# Nanobody substitutions against a ChrR cupin-like domain protein

Target, a ChrR cupin-like domain protein from Gammaproteobacteria: MIIPFMKENIKWSKTPFSGVEFCWLSEKTENGRTAILKFDDHAELPLHNHPGWEQIYVLEGRLQINSEIYKTNDFALIEGKTDHSILALEPSKYITISQIEGVNIIE

Starting nanobody: EVQLVESGGGLVQPGGSLRLSCTASGMRSRYNIMGWYRQAPGNQRELAATILSDGDTDYADSVKGRFTISRDKNTVYLQMNSLKPEDTAVYYCHLDLGMGPYEPDDYWGQGTQVTVSS

A model of the two together, with the target as the first chain:
């Protein structure tokens, strides 16, 4: 069974973080859940972690994740419980797959 | 546990003003979206205004210039001026604690009736 999601069905939902919006591309499954994120110029996610791994594939723009800069077609596997922050250095988009629901913001 | 306490609805004449308030408690993080949605009889619930925890606001076109959303930490206010009969609806406080695609977590108030009538 193939469950399609076509780009014209993207509807951006707000996050609590100014300039950061997202759309679910899949339902939650045993294999994780996929979303696309959109960052305005210099929008950011604060330092946080997740209980499971996260995989990030950059679709466009430039994003700083901790000390490294990721651009179009770059990829990061973030192991579970790894602290990371994300800053858009220009308008950016990425796909993320999250293994398990949950977030812990480091304040 | 998360709780939302709403107040401020009522009956008002056209051109009048009302101020709604909603206080959220029991949240584990200061990062959230608060806002007001409204639902007139026979209609779908629609967004009126939102405010992020950093103060950024957004408004439906139908209320722009007449409604002002503001917040003081975990209390959100909706100042409704120049009220029209078409603003008659149940107004629902909404709290979104979801951290984008990482954890869905949102809550709704019980609703407050606003009636604008001669």
């Amino acid at each position: 069974m193939i469950i399609p999601f076509m780009k014209e069905n993207i509807k951006w939902s707000k996050t609590p973080f100014s300039g950061v919006e997202f759309c679910w591309l899949s339902e939650k499954t045993e294999n994780g859940r996929t979303a696309i994120l959109k960052f305005d110029d210099h929008a950011e996610l604060p330092l946080h972690n997740h209980p499971g791994w996260e995989q990030i594939y950059v679709l466009e723009g430039r994003l700083q994740i901790n000390s490294e800069i990721y651009k179009t077609n770059d990829f990061a596997l973030i192991e579970g419980k790894t602290d990371h922050s994300i800053l858009a250095l220009e308008p950016s988009k990425y796909i993320t797959i999250s293994q398990i629901e949950g977030v812990n913001i480091i304040e | 546990e998360v709780q939302l306490v709403e107040s401020g609805g009522g009956l008002v004449q056209p051109g009048g003003s009302l101020r709604l308030s909603c206080t959220a408690s029991g949240m584990r993080s200061r990062y959230n979206i608060m806002g007001w949605y409204r639902q007139a009889p026979g209609n779908q619930r629609e967004l009126a205004a939102t405010i992020l925890s950093d103060g950024d606001t957004d408004y439906a076109d139908s209320v722009k210039g007449r409604f002002t959303i503001s917040r003081d930490k975990n209390t959100v206010y909706l100042q409704m001026n120049s009220l029209k009969p078409e603003d008659t609806a149940v107004y629902y406080c909404h709290l979104d604690l979801g951290m984008g695609p990482y954890e869905p977590d949102d809550y709704w108030g019980q609703g407050t009736q606003v009636t604008v009538s001669s």

The target site combines largely hydrophobic strand residues (Phe22, Trp24, Ala35, Leu37), polar His50 and Glu54, and loops spanning Lys14 to Ser18 and Glu101 to Ile105. The nanobody's CDR3 reaches the strands, while CDR1 and CDR2 meet the loops. Numbering is sequential along each chain and follows no antibody scheme.

All structures, and all verdicts on whether binding strengthens, weakens or holds, are computed rather than measured. Each design is compared with its template, the best design so far.

## 1. Y31V + I33V

Y31V + I33V scores far below the starting nanobody, with no reliable binding pose. In the template, binder Tyr31 rests against target Phe17, Pro46 and Ile105, and binder Ile33 covers target Lys14 through Pro16. Valine may be too short at either position.

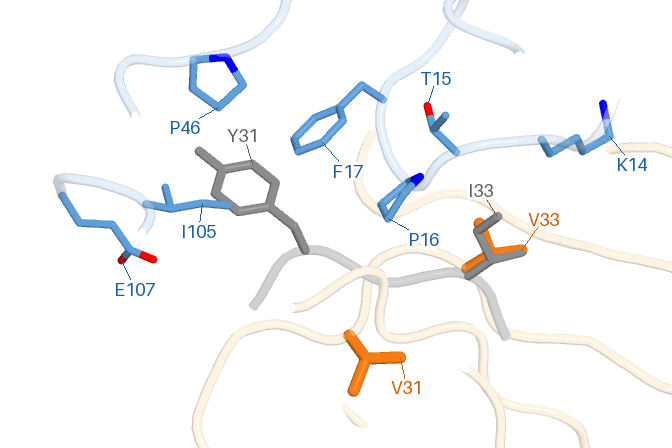
Y31V + I33V overlaid on the template's pose, with old side chains gray, new ones orange and target residues, including Pro16, Phe17 and Ile105, blue. Here and below, any dashes link polar atoms that lie close in one sampled model; the text counts only contacts that most of the models share.

## 2. R30K + G100V

R30K + G100V is predicted to be neutral and is not kept. Binder Val100 gains packing against target Thr15, Phe22 and Leu37, but neighboring Pro101 loses the latter two. The binder also loses Arg30's salt bridge to target Glu107 and Tyr102's hydrogen bond to target Glu54, so gains and losses may cancel.

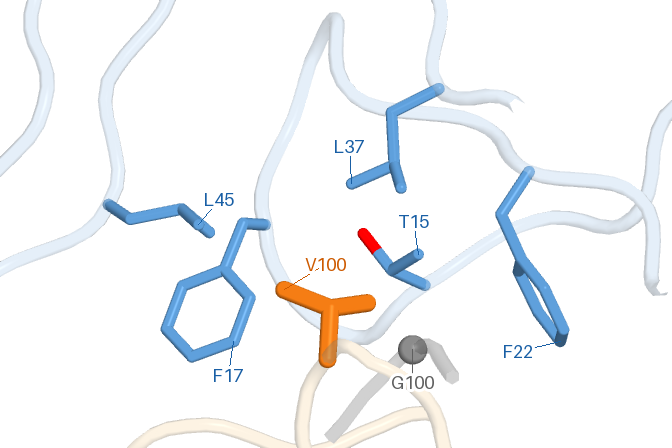
G100V beside target Thr15, Phe22 and Leu37.

## 3. E103D + P104K

E103D + P104K outperforms the template in silico and replaces it. Neither CDR3 position makes much contact before or after, but binder Tyr102 gains packing against target Val103. The loop may settle more favorably, though the contacts explain little.

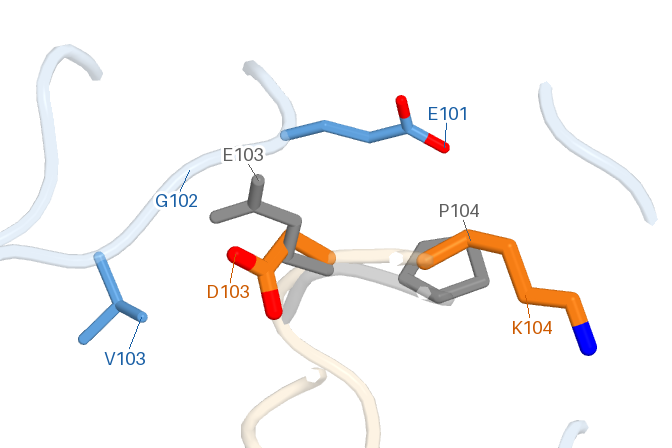
E103D + P104K near target Glu101, Gly102 and Val103.

## 4. L52T + D56R

L52T + D56R is predicted to be tolerated, without gain, so the template stays. Binder Thr52 gives up leucine's packing against target Pro16 and Ser18, and binder Asp58 loses its salt bridge to target Lys14. Binder Arg56 may compensate: where aspartate hydrogen-bonds to target Ser18, it lies against that serine and bonds to the target's Pro16 backbone.

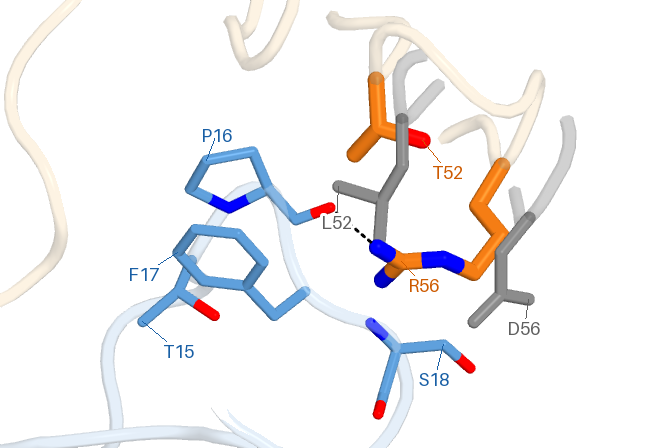
L52T + D56R along target Thr15 to Ser18.

## 5. L52F + M99K

L52F + M99K is predicted to be highly damaging, and no dependable complex emerges. Binder Met99 normally meets target Phe17 and Val103, hydrophobic neighbors that probably suit a charged lysine poorly. Binder Phe52 could also crowd target Pro16 and Ser18.

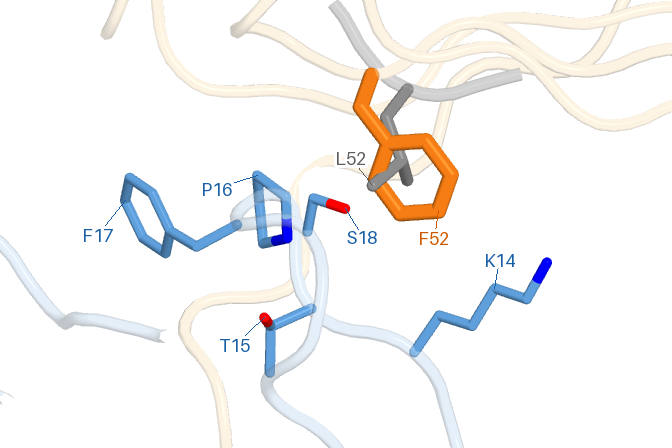
L52F beside target Pro16, Phe17 and Ser18.

## 6. N32P + L52D

N32P + L52D underperforms severely in silico and cannot be placed with confidence. Binder Asn32 only grazes target Pro16, but proline could distort CDR1. Binder Asp52, meanwhile, puts a charge where leucine covers that same nonpolar target ring.

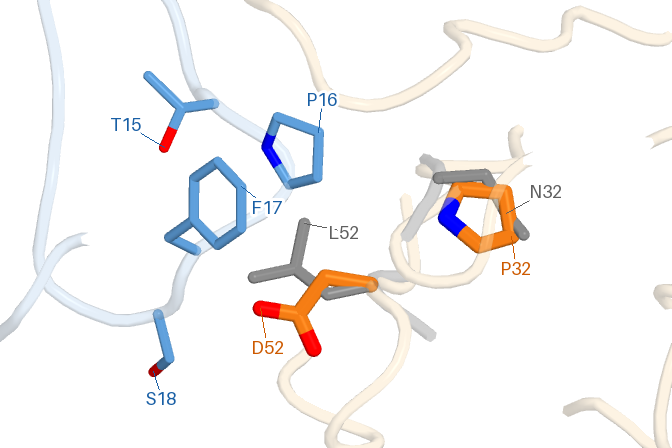
N32P + L52D overlaid on the template's pose, near target Pro16 and Ser18.

## 7. S53K + G100Q

With S53K + G100Q, the nanobody is expected to be a much weaker binder, and its pose is uncertain. In the template, binder Ser53 skims target Pro16, and binder Gly100 lies near target Phe22 and Trp24. Polar glutamine may suit these aromatics less than valine does, though the lysine could equally be responsible.

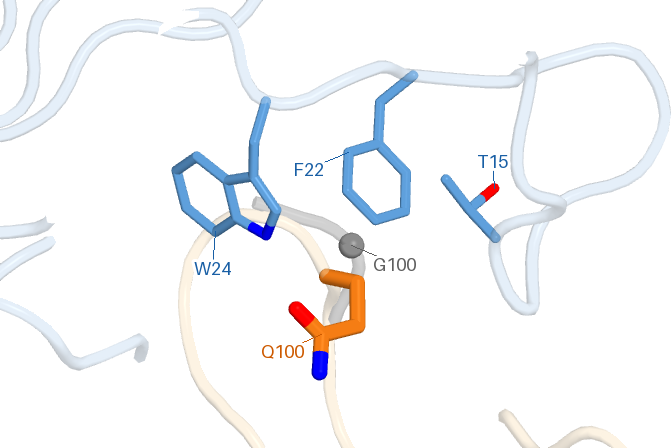
G100Q near target Thr15, Phe22 and Trp24.

## 8. Y31F + G98R

Y31F + G98R scores below the template. Binder Phe31 preserves packing against target Phe17 and Ile105, while binder Arg98, like the glycine it replaces, makes little contact. However, binder Tyr102 loses its hydrogen bonds to target Glu54 and Gly102, and binder Asp103 approaches the like-charged target Glu101, suggesting an unfavorable shift of CDR3.

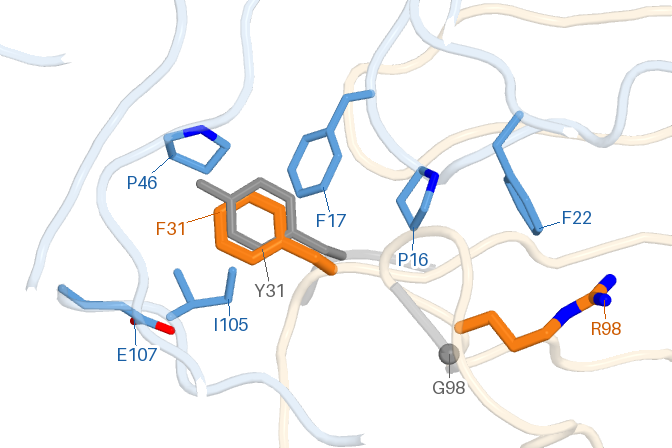
Y31F + G98R with target Pro16, Phe17, Phe22 and Ile105.

## 9. Y31F + G100R

Y31F + G100R is predicted to be deleterious. Binder Phe31, Met99 and Arg100 add packing against target Pro46, His48 and Phe22 respectively, while binder Tyr102 loses target Val103. The cost may come from placing a charge beside aromatics or from removing the hydroxyl of binder Tyr31.

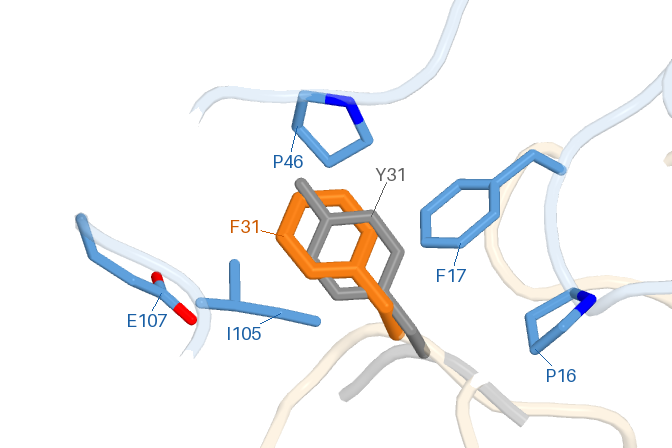
Y31F among target Phe17, Pro46 and Ile105.

## 10. P101T + Y102S

P101T + Y102S scores far below the template, leaving no credible pose. In the template, binder Pro101 nestles among target Phe22, Trp24, Ala35 and Leu37, while binder Tyr102 lies against target His50 and hydrogen-bonds to target Glu54. Small polar replacements probably cannot match that hydrophobic fit or that reach.

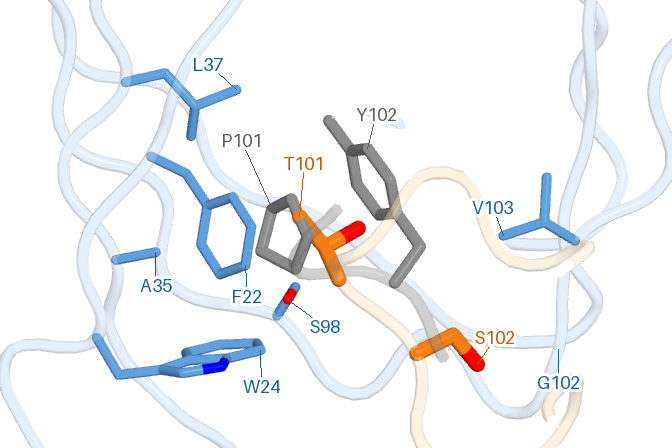
P101T + Y102S with target Phe22, Trp24, Leu37 and Gly102.

## 11. T50N + G100S

T50N + G100S is predicted to be strongly deleterious, with no trustworthy placement. Binder Thr50 only brushes target Lys14, and binder Gly100 touches the target lightly too, so lost contacts do not explain the result. Altered loop geometry is one possibility.

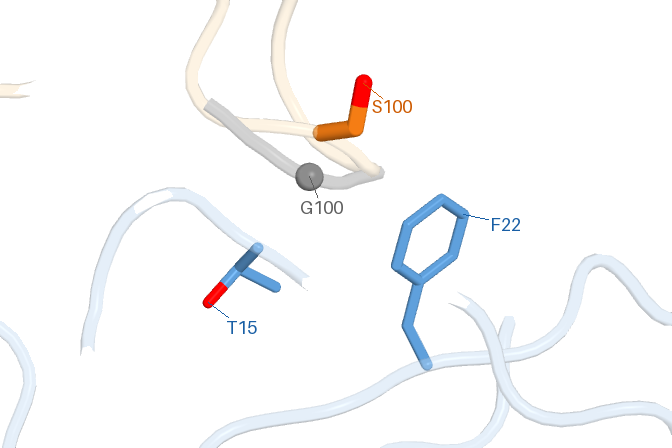
G100S near target Thr15 and Phe22.

## 12. D56R + L97N

D56R + L97N scores far above the template and takes its place. Binder Arg56 retains a hydrogen bond to target Ser18, and binder Asp54 adds another. Binder Asn97 merely grazes target Pro16, where leucine has no stable contact, yet binder Asp96 and Met99 gain packing against target Pro16 and His48 respectively. Binder Leu52 and Tyr102 lose some packing. Since D56R also appears in a neutral design, Asn97 may help by reshaping CDR3, but neither substitution is tested alone.

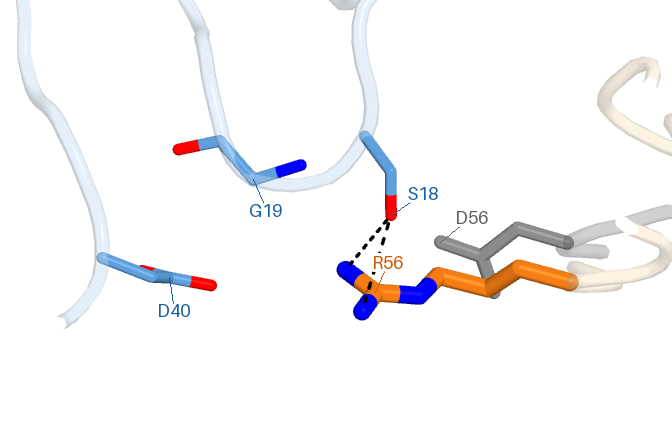
D56R near target Ser18, Gly19 and Asp40.

## 13. Y31L + L52A

Y31L + L52A is expected to give a weaker binder. Binder Leu31 holds target Phe17 but loses Pro46 and Ile105, and binder Ala52 no longer reaches target Ser18. Binder Arg30's salt bridge to target Glu107 also disappears. The smaller side chains seem to surrender more than new contacts elsewhere recover.

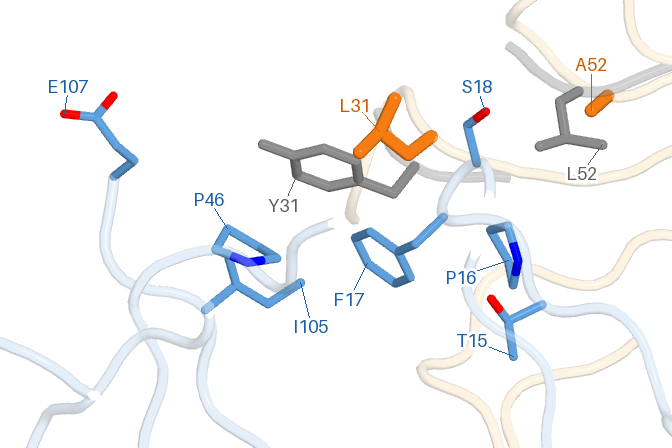
Y31L + L52A with target Phe17, Ser18, Pro46 and Ile105.

## 14. D54Q + G98T

D54Q + G98T underperforms by a wide margin in silico, and its pose is unresolved. Binder Asp54's hydrogen bond to target Ser18 may be disrupted, or branched threonine may not fit where binder Gly98 skirts target Pro16 and Phe17.

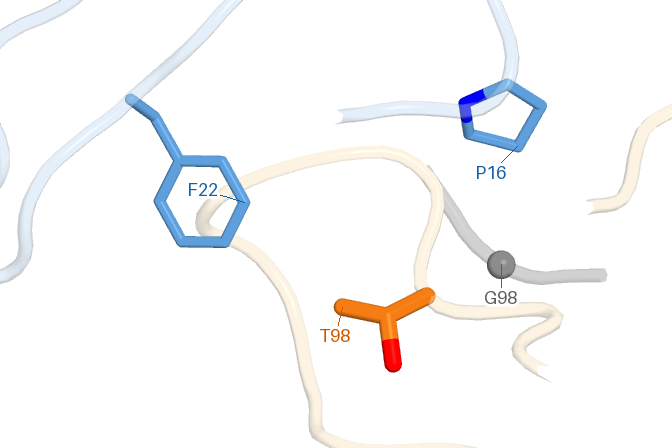
G98T beside target Pro16 and Phe22.

## 15. Y31K + N32A

Y31K + N32A is predicted to be very damaging, yielding no convincing complex. Lysine is probably a poor replacement for binder Tyr31's ring against hydrophobic target Phe17, Pro46 and Ile105. Binder Asn32 has little target contact but might support CDR1's shape.

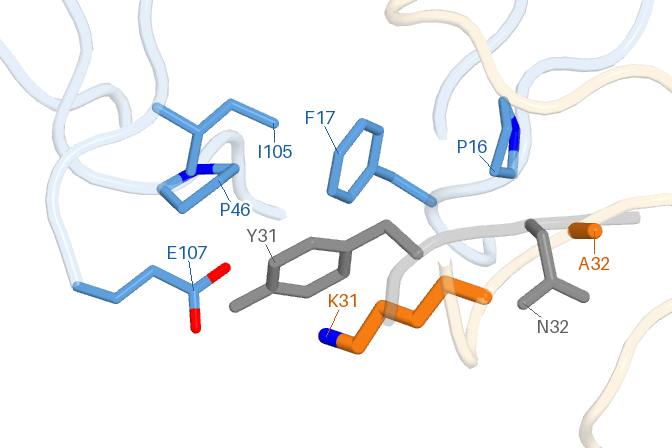
Y31K + N32A near target Pro16, Phe17, Pro46 and Ile105.

## 16. S29N + I33L

S29N + I33L is predicted to be beneficial and is carried forward. Binder position 29 stays peripheral, while binder Leu33 keeps target Lys14 and Pro16 but releases Thr15. Binder Leu52 regains target Pro16, and binder Met99 and Tyr102 both reach target Leu45. This packing may outweigh the lost hydrogen bond between binder Asp54 and target Ser18.

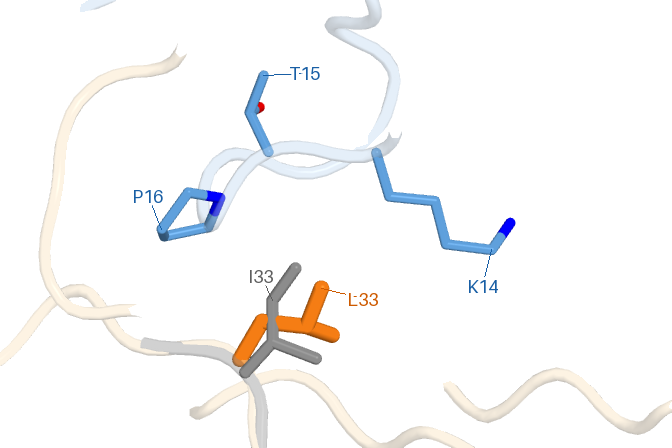
I33L beside target Lys14, Thr15 and Pro16.

## The final design and what the target wants

The best design carries S29N + I33L + D56R + L97N + E103D + P104K and scores far above the starting nanobody, with a confidently predicted interface.

Final sequence: EVQLVESGGGLVQPGGSLRLSCTASGMRNRYNLMGWYRQAPGNQRELAATILSDGRTDYADSVKGRFTISRDKNTVYLQMNSLKPEDTAVYYCHLDNGMGPYDKDDYWGQGTQVTVSS

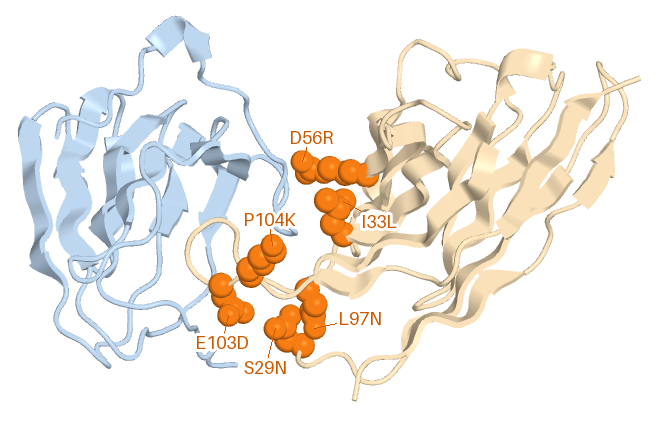
The final complex, with the target pale blue, the binder pale orange and side chains that differ from the start as orange spheres.

The predictions favor a hydrophobic CDR3 tip with a polar anchor. Binder Met99 spans target Phe17, Leu45 and Val103, and binder Pro101 fits against target Phe22, Trp24, Ala35 and Leu37. Binder Tyr102 hydrogen-bonds to target Glu54 and Tyr94 and pairs its backbone with target Gly102.

Around this core, they favor tyrosine at binder position 31 and aliphatic side chains such as leucine at 33 and 52, covering target Pro16. Polar contacts complete the interface: binder Arg56 hydrogen-bonds to target Ser18, and binder Asp58 forms a salt bridge with target Lys14.

The predictions disfavor designs that replace binder Tyr31 or Gly98, put charge at 52, 99 or 100, or make 101 and 102 small and polar. Every improvement includes a substitution at a position with little direct contact, so such positions merit exploration. Because all substitutions come in pairs, these single-position preferences remain inferences.